# Substitutions in a nanobody modelled against an Oceanobacillus DUF910 protein

The nanobody covered a patch of the Oceanobacillus DUF910 family protein where helices run out into loops. Phenylalanine, leucine and isoleucine side chains lay there alongside an arginine, a lysine and stretches of loop backbone.

Target sequence: MNSVYDVRMLLKRFGTFVYSRDRIGDLILMESELEELYKLGFISQQLYISGKLVLQKERNALEEAERGQSHE

Starting nanobody (VHH): EVQLVESGGGLVQPGGSLTLSCAASGSISSNKVFAWYRQAPGKKRELVAGIRSDGRTHYADSVKGRFTISRDNAKNSVYLQMNSLRAEDTAVYYCAVFDVDTVEVSHWGQGTLVTVSS

Computed backbone of the complex, before any changes:
Amino acid sequence: MNSVYDVRMLLKRFGTFVYSRDRIGDLILMESELEELYKLGFISQQLYISGKLVLQKERNALEEAERGQSHE
Amino acid sequence: EVQLVESGGGLVQPGGSLTLSCAASGSISSNKVFAWYRQAPGKKRELVAGIRSDGRTHYADSVKGRFTISRDNAKNSVYLQMNSLRAEDTAVYYCAVFDVDTVEVSHWGQGTLVTVSS
Repeated sequence: MNSVYDVRMLLKRFGTFVYSRDRIGDLILMESELEELYKLGFISQQLYISGKLVLQKERNALEEAERGQSHE
Repeated sequence: EVQLVESGGGLVQPGGSLTLSCAASGSISSNKVFAWYRQAPGKKRELVAGIRSDGRTHYADSVKGRFTISRDNAKNSVYLQMNSLRAEDTAVYYCAVFDVDTVEVSHWGQGTLVTVSS
């Protein structure tokens, strides 16, 4: 797992497609769906952790960009 | 090379029961997951149930409580017990295998048709 796109395509293979105007909300939903795939036993723990870190990194970057619009 | 052969499909009345079987041939490593998918005409293929190599199971919400997946390691086989069948369960059912590290289905069975009709 190297990108948010990779996670989105994985979820699409299982009949879940998360894509909306709310980028941060999409990342939260994608993490939840990825966890469910792990619980179903379709993905390894390492694959789940890798995808989760990709999603969290992107979420943090988007949240920092929003905070970076302010003075300080 | 892995080959998957489904059997047990057929015509059944609403409220009825049916057992699907999937026999695997060839070498299967311990990191493989068996899953049942289904596809109704004109619909996308969807997950029904999965069973990990360590015996853990999971079900789609639409079938939870009605379907049971099980595994016989000695026969290298997987079963899907379907109870309380409904018209919306009508589909071609596919046995599938994928590696949890890649998550792509590497092997599909030929499919077995289940028709739920009065």

All structures and outcomes here were computed rather than measured, and real binding may differ. Numbering runs sequentially along each chain and follows no antibody scheme. Each variant was made from, and compared with, the best design up to that point, called the parent.

## V33I/D101E

In the starting nanobody, V33 in CDR1 rested against target F42, and D101 in CDR3 hydrogen-bonded to target S44. With both side chains one carbon longer, predicted binding was weaker. The variant could not be placed reliably on the target. Crowding at F42 was a possible cause, but either substitution could have been responsible, and neither was kept.

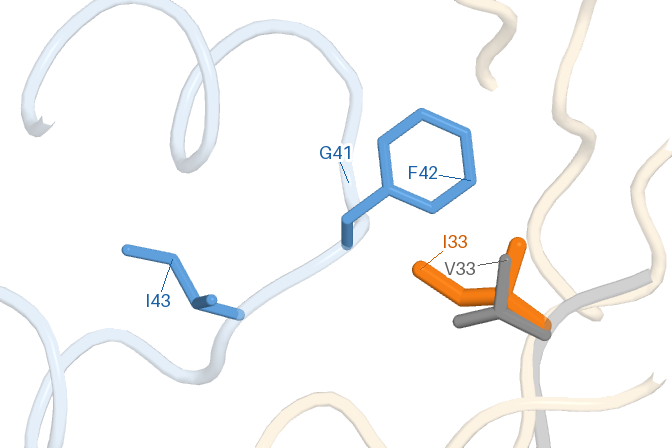
V33I overlaid on the parent's pose near target G41, F42 and I43, with the old side chain gray, the new one orange and target residues blue. Only one of the repeated predictions is pictured each time, with dashes for its possible hydrogen bonds; some don't hold up in repeat predictions, and the text doesn't count them.

## V33A

This variant trimmed the valine lying against target F42 to alanine. Predicted binding was reduced, and no dependable pose emerged. Alanine probably reached too little of the aromatic ring, and V33 stayed.

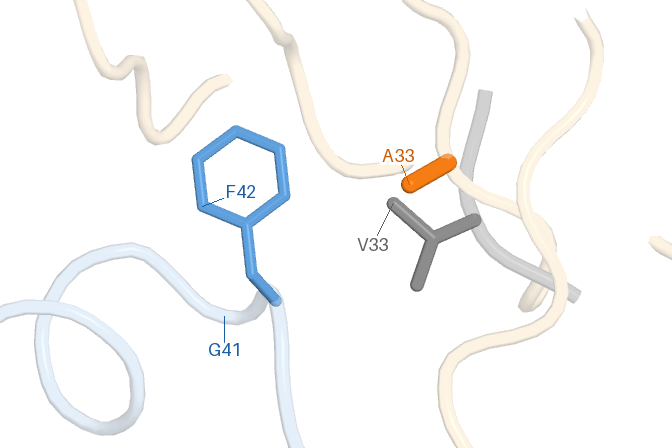
V33A beside target G41 and F42.

## R56N

R56 in CDR2, which only grazed target K39, became asparagine. Predicted binding was far stronger, and this variant became the parent. N56 lay against target L40 and hydrogen-bonded to its backbone, while binder D101 lost its hydrogen bond to target S44. The short, neutral amide seemed well matched to that backbone, and removing a positive charge beside a lysine may also have helped.

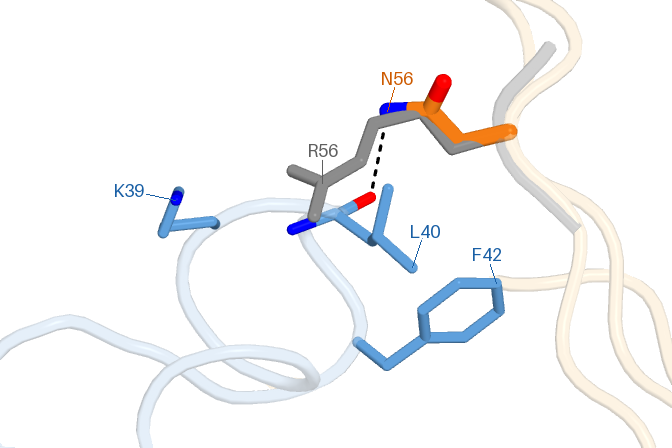
R56N near target K39, L40 and F42, with the earlier binder overlaid on the variant's pose.

## G50K/R52Y

Both substitutions fell in CDR2. In the parent, G50 brushed target F42, while R52 lay across target G41 and F42 and hydrogen-bonded to the G41 backbone. The pair was predicted to diminish binding greatly and was dropped. With no trustworthy pose, the cause could only be inferred: lysine may have lacked room, and tyrosine may have been unable to copy arginine's reach to the backbone.

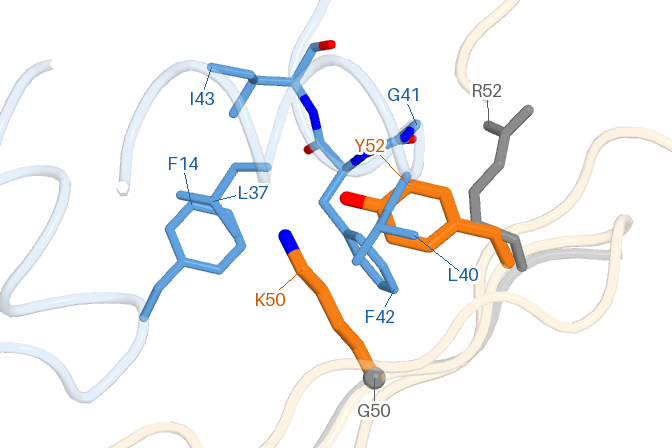
G50K/R52Y overlaid on the parent's pose among target F14, L37, L40, G41, F42 and I43.

## G50W

Here G50, at the edge of target F42, was changed alone to tryptophan. Predicted binding was much weaker, and the arrangement of the complex became uncertain. Glycine, which was retained, probably left space for the nanobody to approach the target closely, and an indole ring would have filled it.

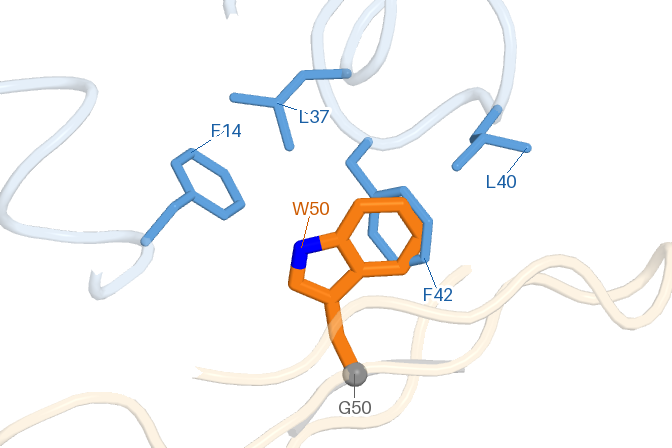
G50W overlaid on the parent's pose near target F14, L37, L40 and F42.

## N56Y/D101S

Tyrosine replaced the asparagine bonded to the backbone of target L40, and serine replaced D101, which by now only skimmed target S44 and L47. The variant was far inferior by the score and was set aside. It had no reliable pose. Losing the amide's hydrogen bond seemed the likelier cause, although the two substitutions were not separated.

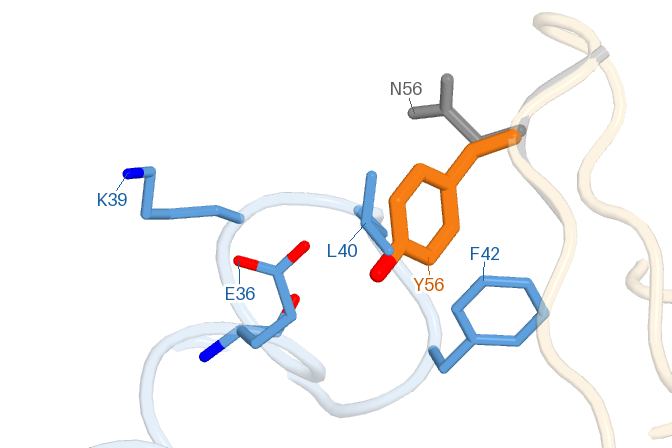
N56Y overlaid on the parent's pose near target E36, K39, L40 and F42.

## H58N

H58 in CDR2 nestled against target F14, L37 and F42 and hydrogen-bonded to the F14 backbone. Changing it to asparagine was expected to hurt binding severely, so histidine stayed. The new contacts could not be read with confidence. Asparagine can also form hydrogen bonds, which suggested that the ring's reach and flat packing surface mattered among these hydrophobic side chains.

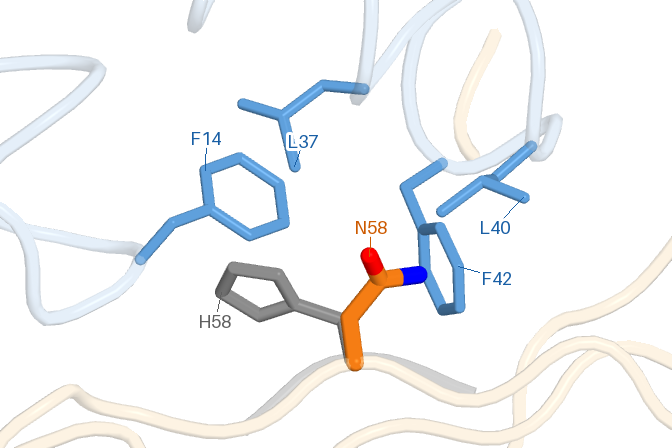
H58N overlaid on the parent's pose among target F14, L37, L40 and F42.

## V33A/F98I

This pair reduced the size of V33, against target F42, and of F98 in CDR3, against target F14. Predicted binding fell sharply, no convincing pose was found, and the parent stood. V33A had already been unfavorable alone in the starting design, so lost packing at F42 probably contributed. The share due to isoleucine remained unknown.

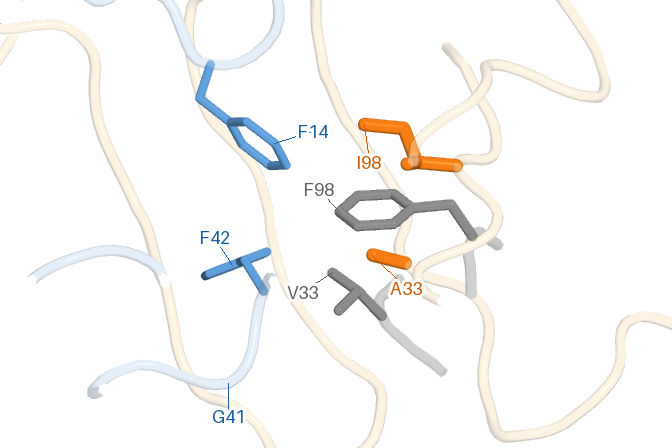
V33A/F98I with target F14, G41 and F42.

## N56G/V103A

Glycine replaced N56, the partner of target L40. Alanine replaced V103 in CDR3, which touched target L10 and F14 and hydrogen-bonded through its own backbone to target R13. Predicted binding was greatly reduced, and both substitutions were discarded. The variant's placement was uncertain, but it had plausibly given up side-chain contact at two separate parts of the interface.

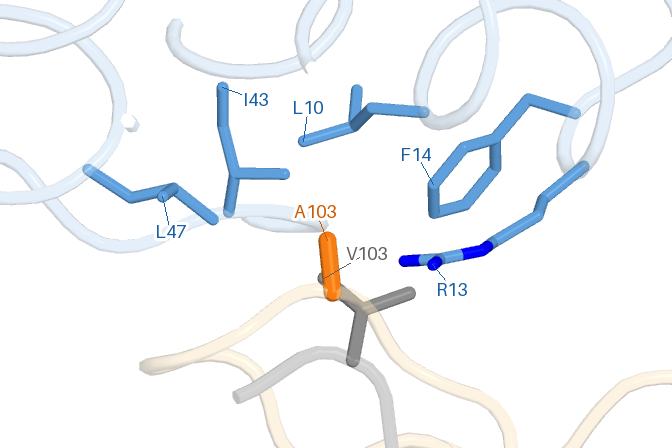
V103A near target L10, R13, F14, I43 and L47.

## F98Y/V100A

In CDR3, F98 on target F14 gained a hydroxyl, and V100 was cut back to alanine. The valine had covered target F42, I43 and S44 and shared a main-chain hydrogen bond with S44. The variant was inferior by the score and was not kept.

Y98 still met F14, and A100 kept F42, I43 and the hydrogen bond but no longer packed against S44. Binder D61 picked up a contact with target T16. A smaller hydrophobic surface at position 100 or a poorly accommodated hydroxyl at 98 could each have explained the decline.

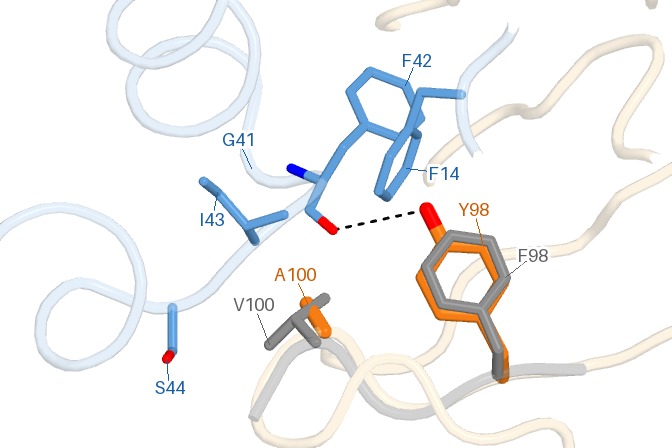
F98Y/V100A with target F14, G41, F42, I43 and S44.

## N56F

N56, which touched target L40 and bonded to its backbone, was changed alone to phenylalanine. Predicted binding was far weaker, with no well-defined complex, and asparagine was retained. A hydrophobic ring might seem a natural neighbor for leucine, but this one could not donate the hydrogen bond and may have been too bulky.

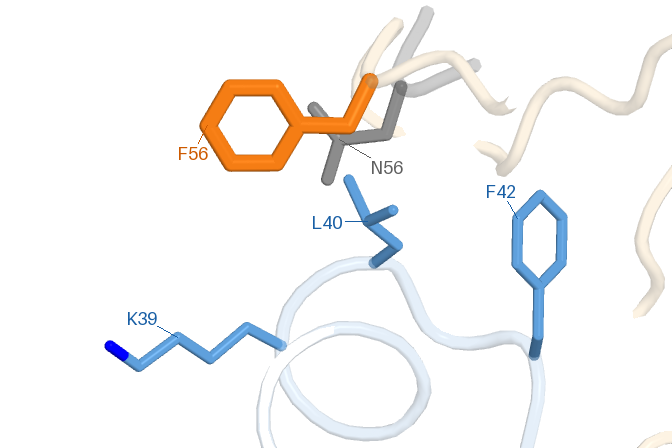
N56F beside target K39, L40 and F42.

## S29G/S53D

S29 in CDR1 became glycine and S53 in CDR2 became aspartate; neither serine had a consistent contact with the target. Predicted binding improved, and the pair joined R56N in the parent. The new residues made no stable contact either, so the interface did not explain the gain. An indirect effect on loop shape or overall charge was possible.

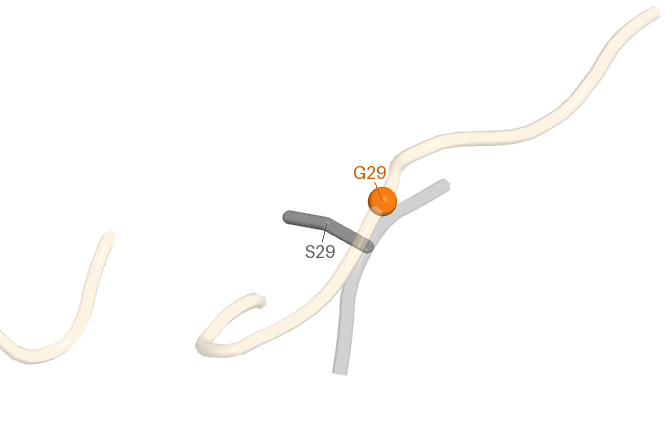
S29G, with no target residue near enough to be drawn.

## N56R/D101N

Arginine returned in place of N56, the hydrogen-bond partner of target L40, and asparagine replaced D101, in glancing contact with target S44 and L47. The combination was predicted to diminish binding greatly and was rejected.

R56 still lay against L40 but bonded to the backbone of target K39 instead. N101 remained marginal, and binder E104 gained a salt bridge to target R13 relative to the parent. These contacts looked reasonable and did not by themselves explain the loss, though the earlier result for R56N alone pointed to position 56.

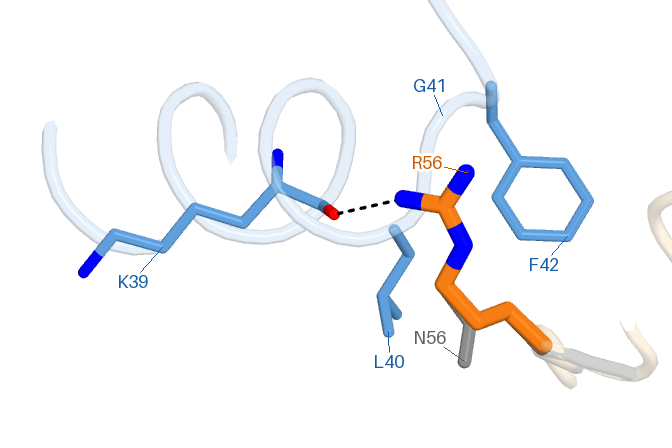
N56R with target K39, L40, G41 and F42.

## G50F/H58W

Large aromatics replaced G50, next to target F42, and H58, which contacted target F14, L37 and F42 and bonded to the F14 backbone. Predicted binding was much weaker, and the parent was unchanged. No pose could be trusted. As with G50W, overfilling a close-fitting region was a reasonable guess, perhaps compounded by loss of the histidine's hydrogen bond.

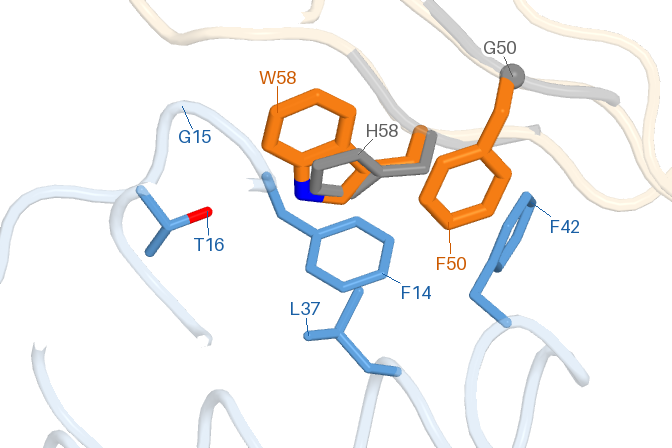
G50F/H58W overlaid on the parent's pose among target F14, G15, T16, L37 and F42.

## G50K/R52Q

Lysine replaced G50 beside target F42, while glutamine replaced the arginine that spanned target G41 and F42 and bonded to the G41 backbone. This was expected to hurt binding badly and was not carried forward. Like every variant with a large side chain at position 50, it could not be placed with confidence. The shorter glutamine may also have fallen short of G41.

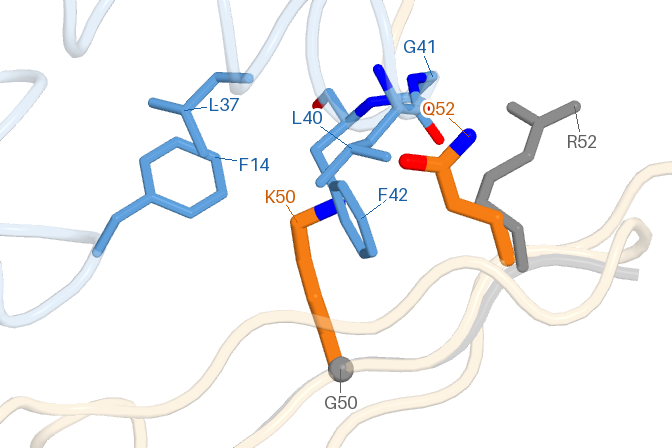
G50K/R52Q overlaid on the parent's pose near target F14, L37, L40, G41 and F42.

## F34M/F98L

F34 in CDR1, which had no persistent target contact, became methionine, and F98, against target F14, became leucine. Predicted binding was stronger, and both substitutions entered the parent.

L98 kept the contact with F14, and M34 stayed out of the interface. Binder V100 gained packing against target G41 while losing both its packing and its main-chain hydrogen bond with target S44. Leucine may have let CDR3 settle differently, or methionine may have adjusted the nanobody's interior. Neither could be credited alone, but an aromatic ring at 98 was evidently dispensable in this setting.

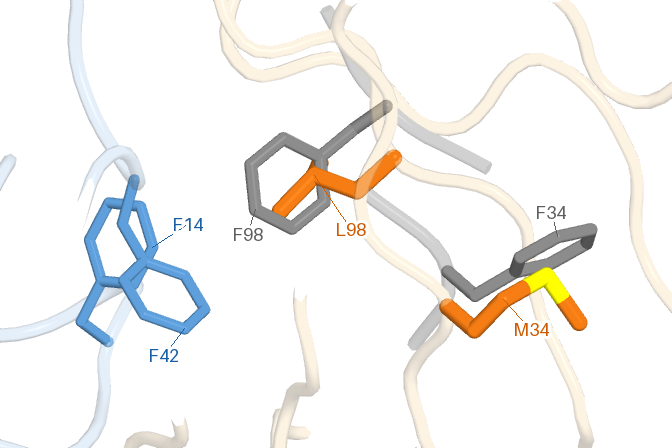
F34M/F98L with target F14 and F42.

## R52Q/D101T

Glutamine replaced R52, which lay over target G41 and F42 with its bond to the G41 backbone, and threonine replaced D101, which only brushed target S44. Predicted binding was greatly reduced, no secure pose emerged, and the variant was dropped. Because G50 was intact this time, the result strengthened the case that arginine itself mattered, although a cost from threonine could not be excluded.

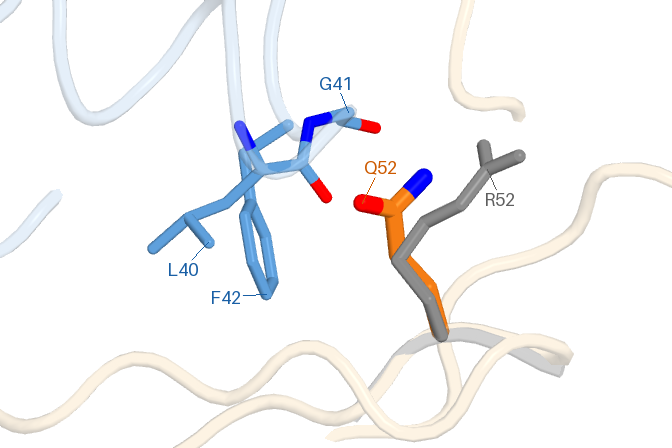
R52Q overlaid on the parent's pose near target L40, G41 and F42.

## S29G/F34M/S53D/R56N/F98L

The best design overall carried these five substitutions. Its predicted binding was far stronger than that of the starting nanobody, and its interface was modelled with confidence.

Final sequence: EVQLVESGGGLVQPGGSLTLSCAASGSIGSNKVMAWYRQAPGKKRELVAGIRDDGNTHYADSVKGRFTISRDNAKNSVYLQMNSLRAEDTAVYYCAVLDVDTVEVSHWGQGTLVTVSS

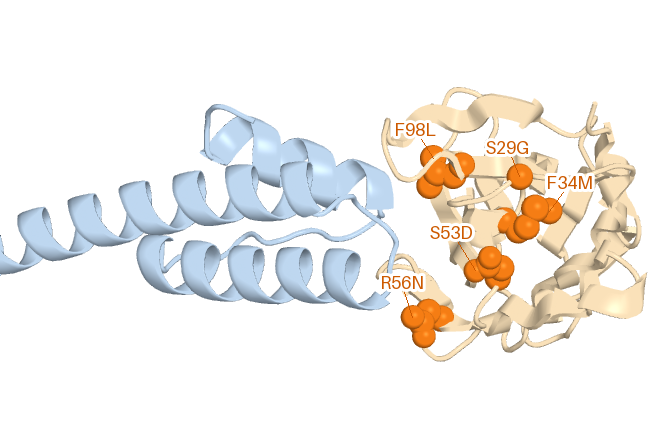
The whole final complex, with the target pale blue, the nanobody pale orange and the side chains that differ from the start as orange spheres.

## What this target wants from a binder

The predictions favored close, moderately sized packing around target F14 and F42. Binder V33 met F42, V100 covered target G41 through I43, L98 and the nanobody's own framework L47 met F14, and V103 lay against target L10, R13 and F14. Binder H58 bridged both phenylalanines and target L37. Valine and leucine suited the aliphatic positions, whereas every variant that shortened one of these valines to alanine fared worse.

Around that center, the predictions favored polar groups able to reach the target's backbone: asparagine at binder position 56 for L40, histidine at 58 for F14 and arginine at 52 for G41. Single substitutions supported the first two, while the case for arginine rested on paired changes. In the final model, framework A60 touched target G15, binder D61 bonded to the backbone of target G15 and F17, and binder E104 formed a salt bridge with target R13, though these three positions were never varied.

The predictions disfavored large side chains in place of binder G50, arginine or aromatic rings at 56, and replacement of H58. Hydrogen bonds to target S44 appeared dispensable, since the best design had none. Even so, every variant that altered binder D101 did worse, always alongside another substitution, so that position could not be assumed free to change.